Student: Which surface does this 88-residue minibinder cover on its target, an archaeal DUF211 domain-containing protein?

The target is: MAKILKIVLDILKPSEKLSSSDLVSMLVDVKGTDIVDLKVDEVDKKVETVSVVIEGSDLDLQKIQDVIAKSGASLHSIDQIKAKGNQENV

The starting binder is: GKEELIKKIKELIERIESFYEENGIEYYKEKMPEPGIAEFENYGPVGFEAYKVKVKLLKKMSEDDLELKLAMLRAFFRRLKKKWRELQ

Structure prediction before any mutation:
């Protein structure tokens, strides 16, 4: 079973309804997530584009996507996934 | 009004669909945990299909929320075009 160690996401978020710090807090609370690094790329009056790097020992991509959806943000693309190869279960 | 905003949103969705088709861009569906709630907000190239089927949800939204949705779609399309050009 492969383990996802790093995900780079391109996310569109409402400028006023969802703060960057709230989004970071929601994502870092996902089990298996160690670090969330958010960088604002573009700012409009209503919409911000943010680049989010998520690192951990066993990232839950589906749960991360679920959190983004519930926050009111929109996932534009998954720009990078880094995974660790399988070992046989013990 | 709301009716005009909904029309603009529908037309923009159609334009984005045409962009995928004209450029031969394959996109991937992701299963949404609760597809009727935020279905069309969560996908870039991989999730756009969920976006187009929920017109009746637009009718329940406020005018302010419709304006935000339209702005989010416009930003989405602008970003899609930029990323597609970078891949060429």
């Amino acid at each position: 079973m492969a383990k996802i160690l790093k995900i780079v996401l391109d996310i569109l978020k409402p400028s006023e309804k969802l703060s960057s710090s709230d989004l970071v807090s929601m994502l870092v609370d996902v089990k298996g997530t160690d670090i969330v690094d958010l960088k604002v790329d573009e700012v409009d009056k209503k919409v911000e584009t943010v680049s989010v790097v998520i690192e951990g020992s066993d990232l839950d991509l589906q749960k991360i996507q679920d959190v983004i959806a519930k926050s009111g943000a929109s996932l534009h693309s998954i720009d990078q996934i880094k995974a660790k190869g399988n070992q046989e279960n013990v | 009004g709301k009716e005009e905003l909904i029309k603009k949103i529908k037309e923009l969705i159609e334009r984005i669909e045409s962009f995928y088709e004209e450029n031969g861009i394959e996109y991937y569906k992701e299963k949404m945990p609760e597809p009727g709630i935020a279905e069309f907000e969560n996908y870039g190239p991989v999730g756009f299909e969920a976006y187009k089927v929920k017109v009746k949800l637009l009718k329940k939204m406020s005018e302010d929320d419709l304006e935000l949705k339209l702005a989010m779609l416009r930003a989405f399309f602008r970003r899609l075009k930029k990323k597609w050009r970078e891949l060429q």

Tutor: It lays its third helix across strands and neighbouring loops. Binder Leu68, Met72, Ala75 and Phe76 cover a patch formed by target Leu12, Pro14, Val47 and His76. Nearby, binder Arg78, Arg79, Lys82 and Lys83 pair with target carboxylates, while binder Asp65 and Glu67 meet target lysines. All structures and outcomes here are predictions, with no measured affinities behind them.

Student: Can you help me understand how P35L affects recognition of the target?

Tutor: Predicted recognition is essentially unchanged. Neither proline nor leucine at this loop position holds a contact. The binder shifts, bringing its Gly47 and Glu49 against target residues Leu75 to Ile78, without a net benefit. The starting design remains the parent, the best so far.

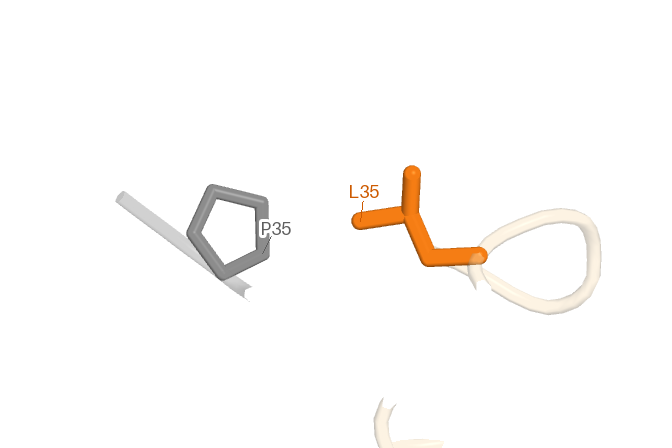
P35L, with the old binder overlaid on the new pose and no target residue near enough to draw; close-ups show old side chains gray, new ones orange and target residues blue. The close-ups each come from a single predicted structure, whose polar contacts are dashed; the description keeps to bonds found in a majority of the models.

Student: Would F40I hurt the binder's grip?

Tutor: No, modelled binding holds steady. Neither side chain at this loop site engages the target. In a shifted pose, binder Val46 reaches target Leu75, while binder Lys83 leaves target His76. The parent stays.

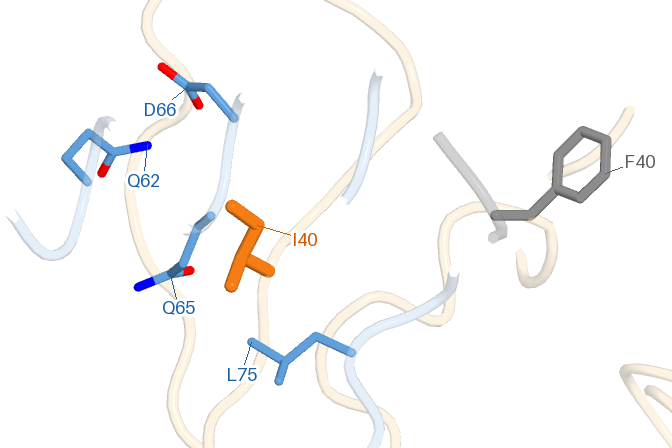
F40I, with the old binder overlaid on the new pose, near target Gln62, Gln65, Asp66 and Leu75.

Student: Could you tell me whether E41Q+A75G+R79Q improves affinity?

Tutor: No, predicted affinity drops, and no reliable pose emerges. In the parent, Arg79 forms salt bridges with target Asp10, Asp41 and Glu42, which neutral glutamine cannot do. Glycine removes Ala75's contact with target Val47 and may loosen the helix, while the binder's Glu41 has no partner to lose. The lost charge is a plausible cause, though it is not isolated. We keep the parent.

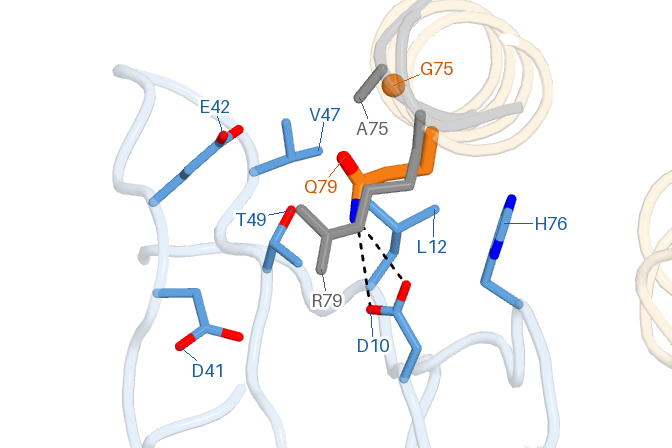
R79Q and A75G beside target Asp10, Leu12, Asp41, Glu42, Val47, Thr49 and His76.

Student: What does I37D+F40I+G44N+F76W do to recognition?

Tutor: Recognition is predicted to improve, so this becomes the parent. The binder shifts, and its Trp76 keeps phenylalanine's contacts with target Leu12 and His76, extends to Ser74 and Leu75, and adds a backbone hydrogen bond with His76. The larger ring may cover this patch better. The loop mutations make no lasting contacts, but they arrive with it, so tryptophan cannot take sole credit.

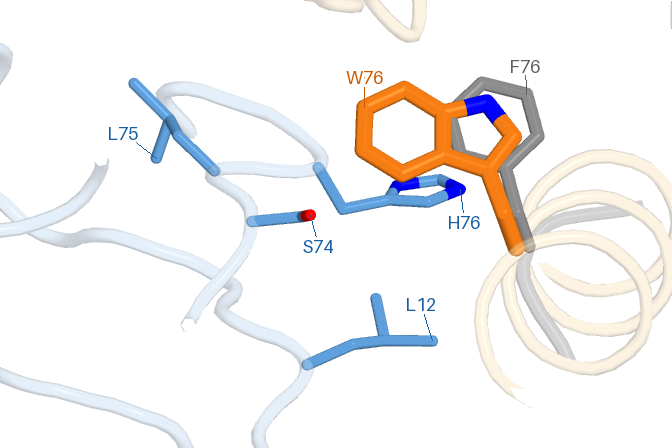
F76W beside target Leu12, Ser74, Leu75 and His76.

Student: Would A38V weaken the grip?

Tutor: No, binding is expected to stay level. Alanine in this loop is free of the target, and valine only grazes its Ile81 and Ala83. The pose moves and neighbouring binder residues find partners, including Glu39 with target Gln80, but the parent is not displaced.

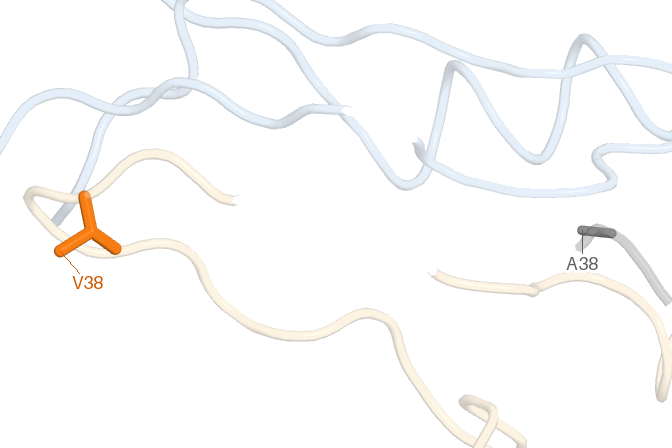
A38V, with the old binder overlaid on the new pose and no target residue near enough to draw.

Student: Does E49D+R78Q+R79M+K83L raise affinity?

Tutor: No, computed affinity falls sharply, with no dependable pose. The parent's Arg78 pairs with target Asp44, its Arg79 with Asp10 and Asp41, and its Lys83 with Asp10 and Asp79. Neutralising them together probably leaves that acidic surface without partners. Loop residue Glu49 has no steady contact to give up. The variant is dropped.

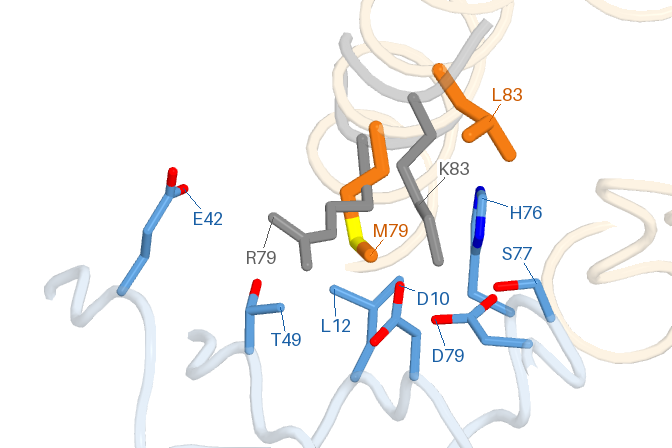
R79M and K83L beside target Asp10, Leu12, Glu42, Thr49, His76, Ser77 and Asp79.

Student: How does recognition respond to E67K+R78K+L80Y?

Tutor: It suffers in the prediction, so the parent stands. Reversing the charge at binder position 67 removes the salt bridge to target Lys46, and Lys78, though still positive, misses target Asp44. Tyr80 contacts target His76 much as leucine does. As the pose shifts, binder Arg79 also loses target Asp41, and binder Lys82 loses Glu42. The broken charge pairs are the likely cost.

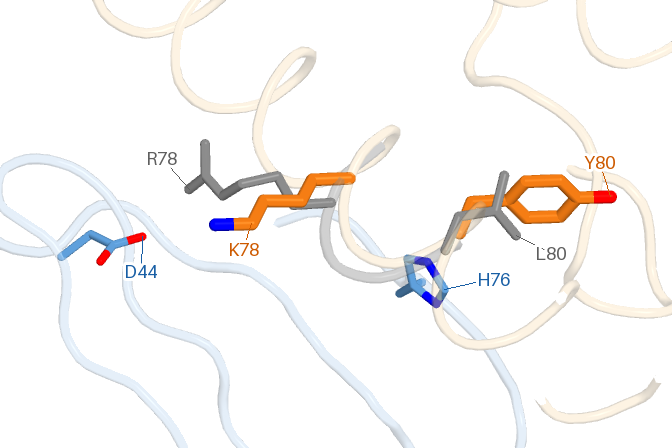
L80Y and R78K beside target Asp44 and His76.

Student: Would G47D hurt binding?

Tutor: No, predicted binding is about the same. This loop glycine only brushes target His76 and Ser77, and aspartate holds no contact. Backbone hydrogen bonds from binder residues 76 and 80 to target His76 disappear, suggesting they are dispensable. The parent is unchanged.

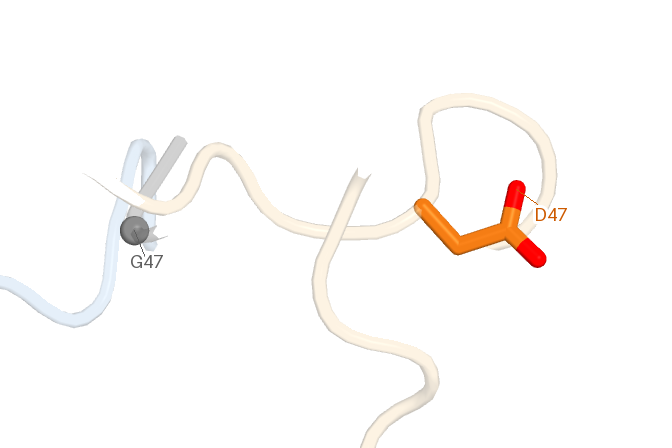
G47D, with the old binder overlaid on the new pose and no target residue near enough to draw.

Student: Could you say whether E49R+Y51E+W76Y improves affinity?

Tutor: No, modelled affinity is steady, and we keep the parent. Neither new loop residue engages the target, and Tyr51's faint touch on target Ser74 goes. Binder Tyr76 retains target Leu12 and His76 but gives up Ser74 and Leu75. An aromatic ring on the first pair may be enough, although the loop mutations could mask a cost.

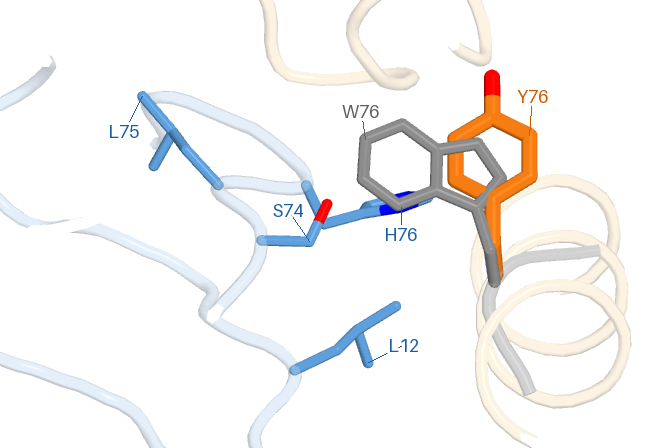
W76Y beside target Leu12, Ser74, Leu75 and His76.

Student: What is the effect of G36E+N42G+A50Q on recognition?

Tutor: Predicted recognition improves, making this the new parent. Binder Gly42 forms a main-chain hydrogen bond with target Asp79, which asparagine does not, and binder Ile40 forms another with Ile81. Binder Pro33 and Pro35 settle on target Ile78 and Ala2, while the backbone bonds from binder residues 76 and 80 to target His76 are lost. Gln50 just reaches target Gln65, and Glu36 stays free. Glycine's flexibility may let the loop lie along the target strand, but no variant tests it alone.

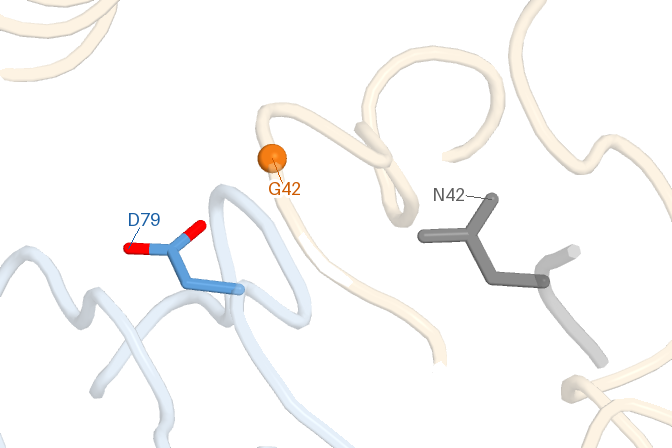
N42G, with the old binder overlaid on the new pose, beside target Asp79.

Student: Would M32F loosen the grip?

Tutor: Yes, it is predicted to weaken binding. Methionine in this loop rests against target Leu61, Gln62, Gln65 and Ile78. Phenylalanine trades Gln62 for Leu75, and binder Pro35 leaves target Ala2. A rigid ring may fit this site less comfortably than a flexible chain. Methionine stays.

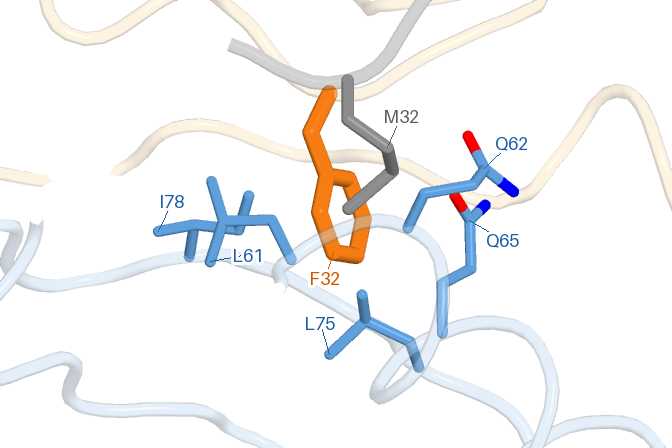
M32F beside target Leu61, Gln62, Gln65, Leu75 and Ile78.

Student: Does E39W+I40L+A75P+R78Q improve affinity?

Tutor: No, expected affinity drops steeply, and the binder cannot be placed with confidence. Proline probably distorts the third helix where Ala75 meets target Val47, and glutamine cannot keep Arg78's salt bridge to target Asp44. In the parent's loop, Ile40 lies against target Ile81, and Glu39 skims Ile81 and Lys82. The blame cannot be divided, and the parent stays.

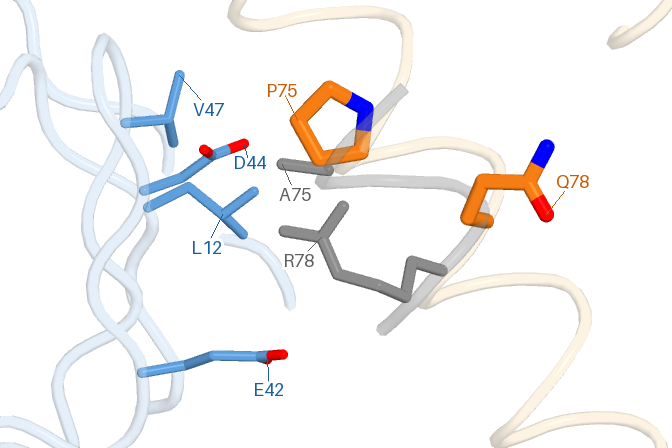
A75P and R78Q beside target Leu12, Glu42, Asp44 and Val47.

Student: Help me understand what K8E does to recognition.

Tutor: Recognition improves in the prediction, and this variant becomes the parent. Position 8 lies in the binder's first helix, where neither lysine nor glutamate holds a target contact, so the contacts do not explain the gain.

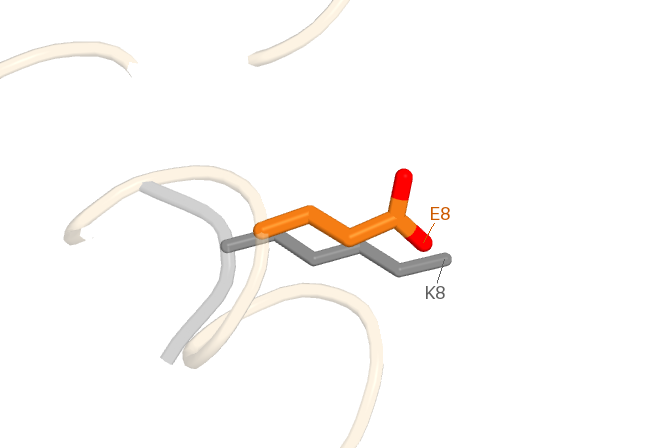
K8E, with no target residue near enough to draw.

Student: Would L68S hurt the grip?

Tutor: Yes, modelled binding is much weaker. Leu68, in the third helix, sits on target Pro14, and serine loses that contact. Small and polar, it presumably leaves the proline's nonpolar ring uncovered. Leucine is kept.

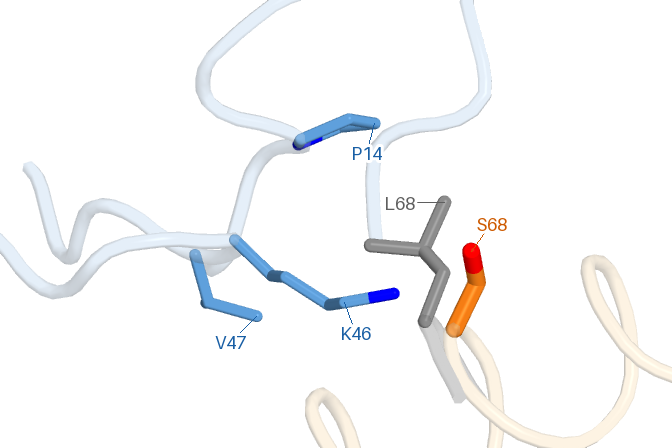
L68S beside target Pro14, Lys46 and Val47.

Student: Could you tell me whether K31L+M32F+A38V+I40L raises affinity?

Tutor: No, predicted affinity is far lower, so the parent remains. Binder Leu31 still touches target Gln65 but lacks lysine's salt bridge to Asp66. Phe32 loses methionine's backbone hydrogen bonds with target Gln62 and Gln65. Leu40 keeps its packing on target Ile81 but loses the main-chain bond, and Val38 remains marginal. M32F is already unfavourable alone, and the other losses may compound it.

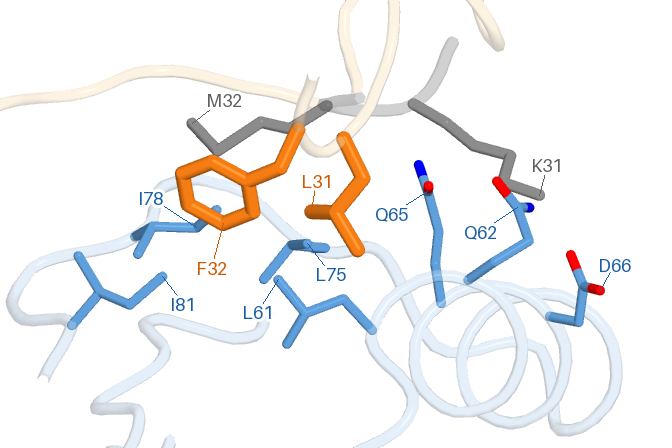
M32F and K31L beside target Leu61, Gln62, Gln65, Asp66, Leu75, Ile78 and Ile81.

Student: How does E67Q affect recognition?

Tutor: Predicted recognition suffers greatly, and glutamate stays. Both side chains on this helix only graze target Lys46. Binder Lys83 meanwhile loses its packing on target Asp10 and His76 and gains a hydrogen bond to Ser77. These changes hardly explain so large a drop. Negative charge may matter here, which would also fit the variant containing E67K.

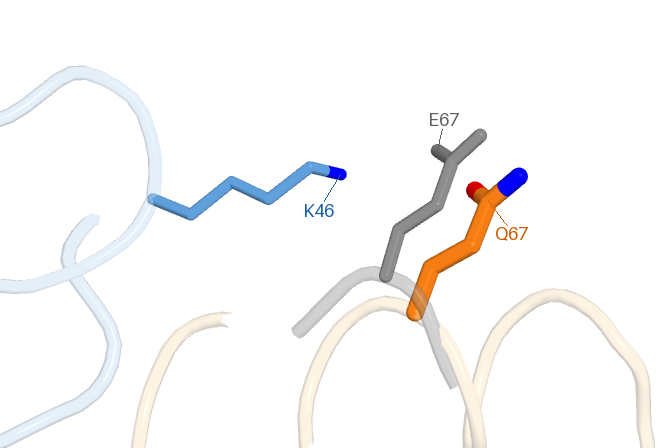
E67Q beside target Lys46.

Student: Which design is best overall?

Tutor: The one carrying K8E+G36E+I37D+F40I+N42G+G44N+A50Q+F76W. It is predicted to bind far better than the start, with a confidently modelled interface.

Its sequence is: GKEELIKEIKELIERIESFYEENGIEYYKEKMPEPEDAEIEGYNPVGFEQYKVKVKLLKKMSEDDLELKLAMLRAWFRRLKKKWRELQ

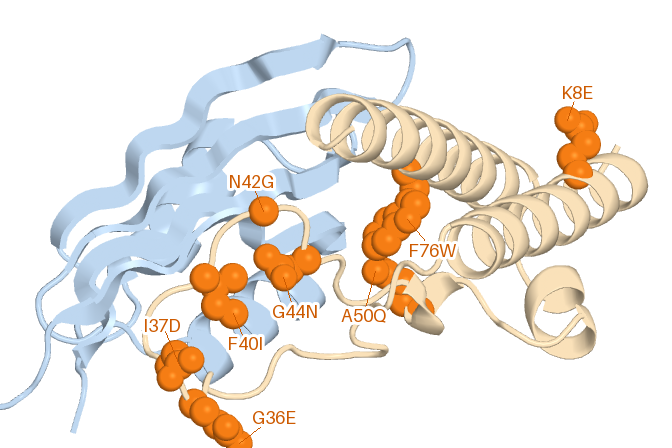
The final complex, with the target pale blue, the binder pale orange and side chains that differ from the start as orange spheres.

Student: What does this target want from a binder, then?

Tutor: The predictions favor a helix with nonpolar side chains over target Leu12, Pro14 and Val47: binder Leu68, Met72, Ala75 and an aromatic at 76, which also meets target His76. They favor positive charges at binder 78, 79 and 83, facing target Asp10, Asp41, Glu42, Asp44 and Asp79, and negative ones at binder 65 and 67, near target Lys17 and Lys46. The evidence for Leu68 and Glu67 comes from single mutations, and that for the basic residues from combinations.

They also favor a loop along the target strand from His76 to Ile81, held by main-chain hydrogen bonds from binder Ile40, Gly42, Asn44 and Val46. Beside it, binder Lys31 pairs with target Asp66, and flexible Met32 rests on Ile78.

Within the binder, the predictions argue against serine at 68, phenylalanine at 32 and losing the acid at 67. Less directly, they warn against neutralising the basic residues or putting glycine or proline at 75.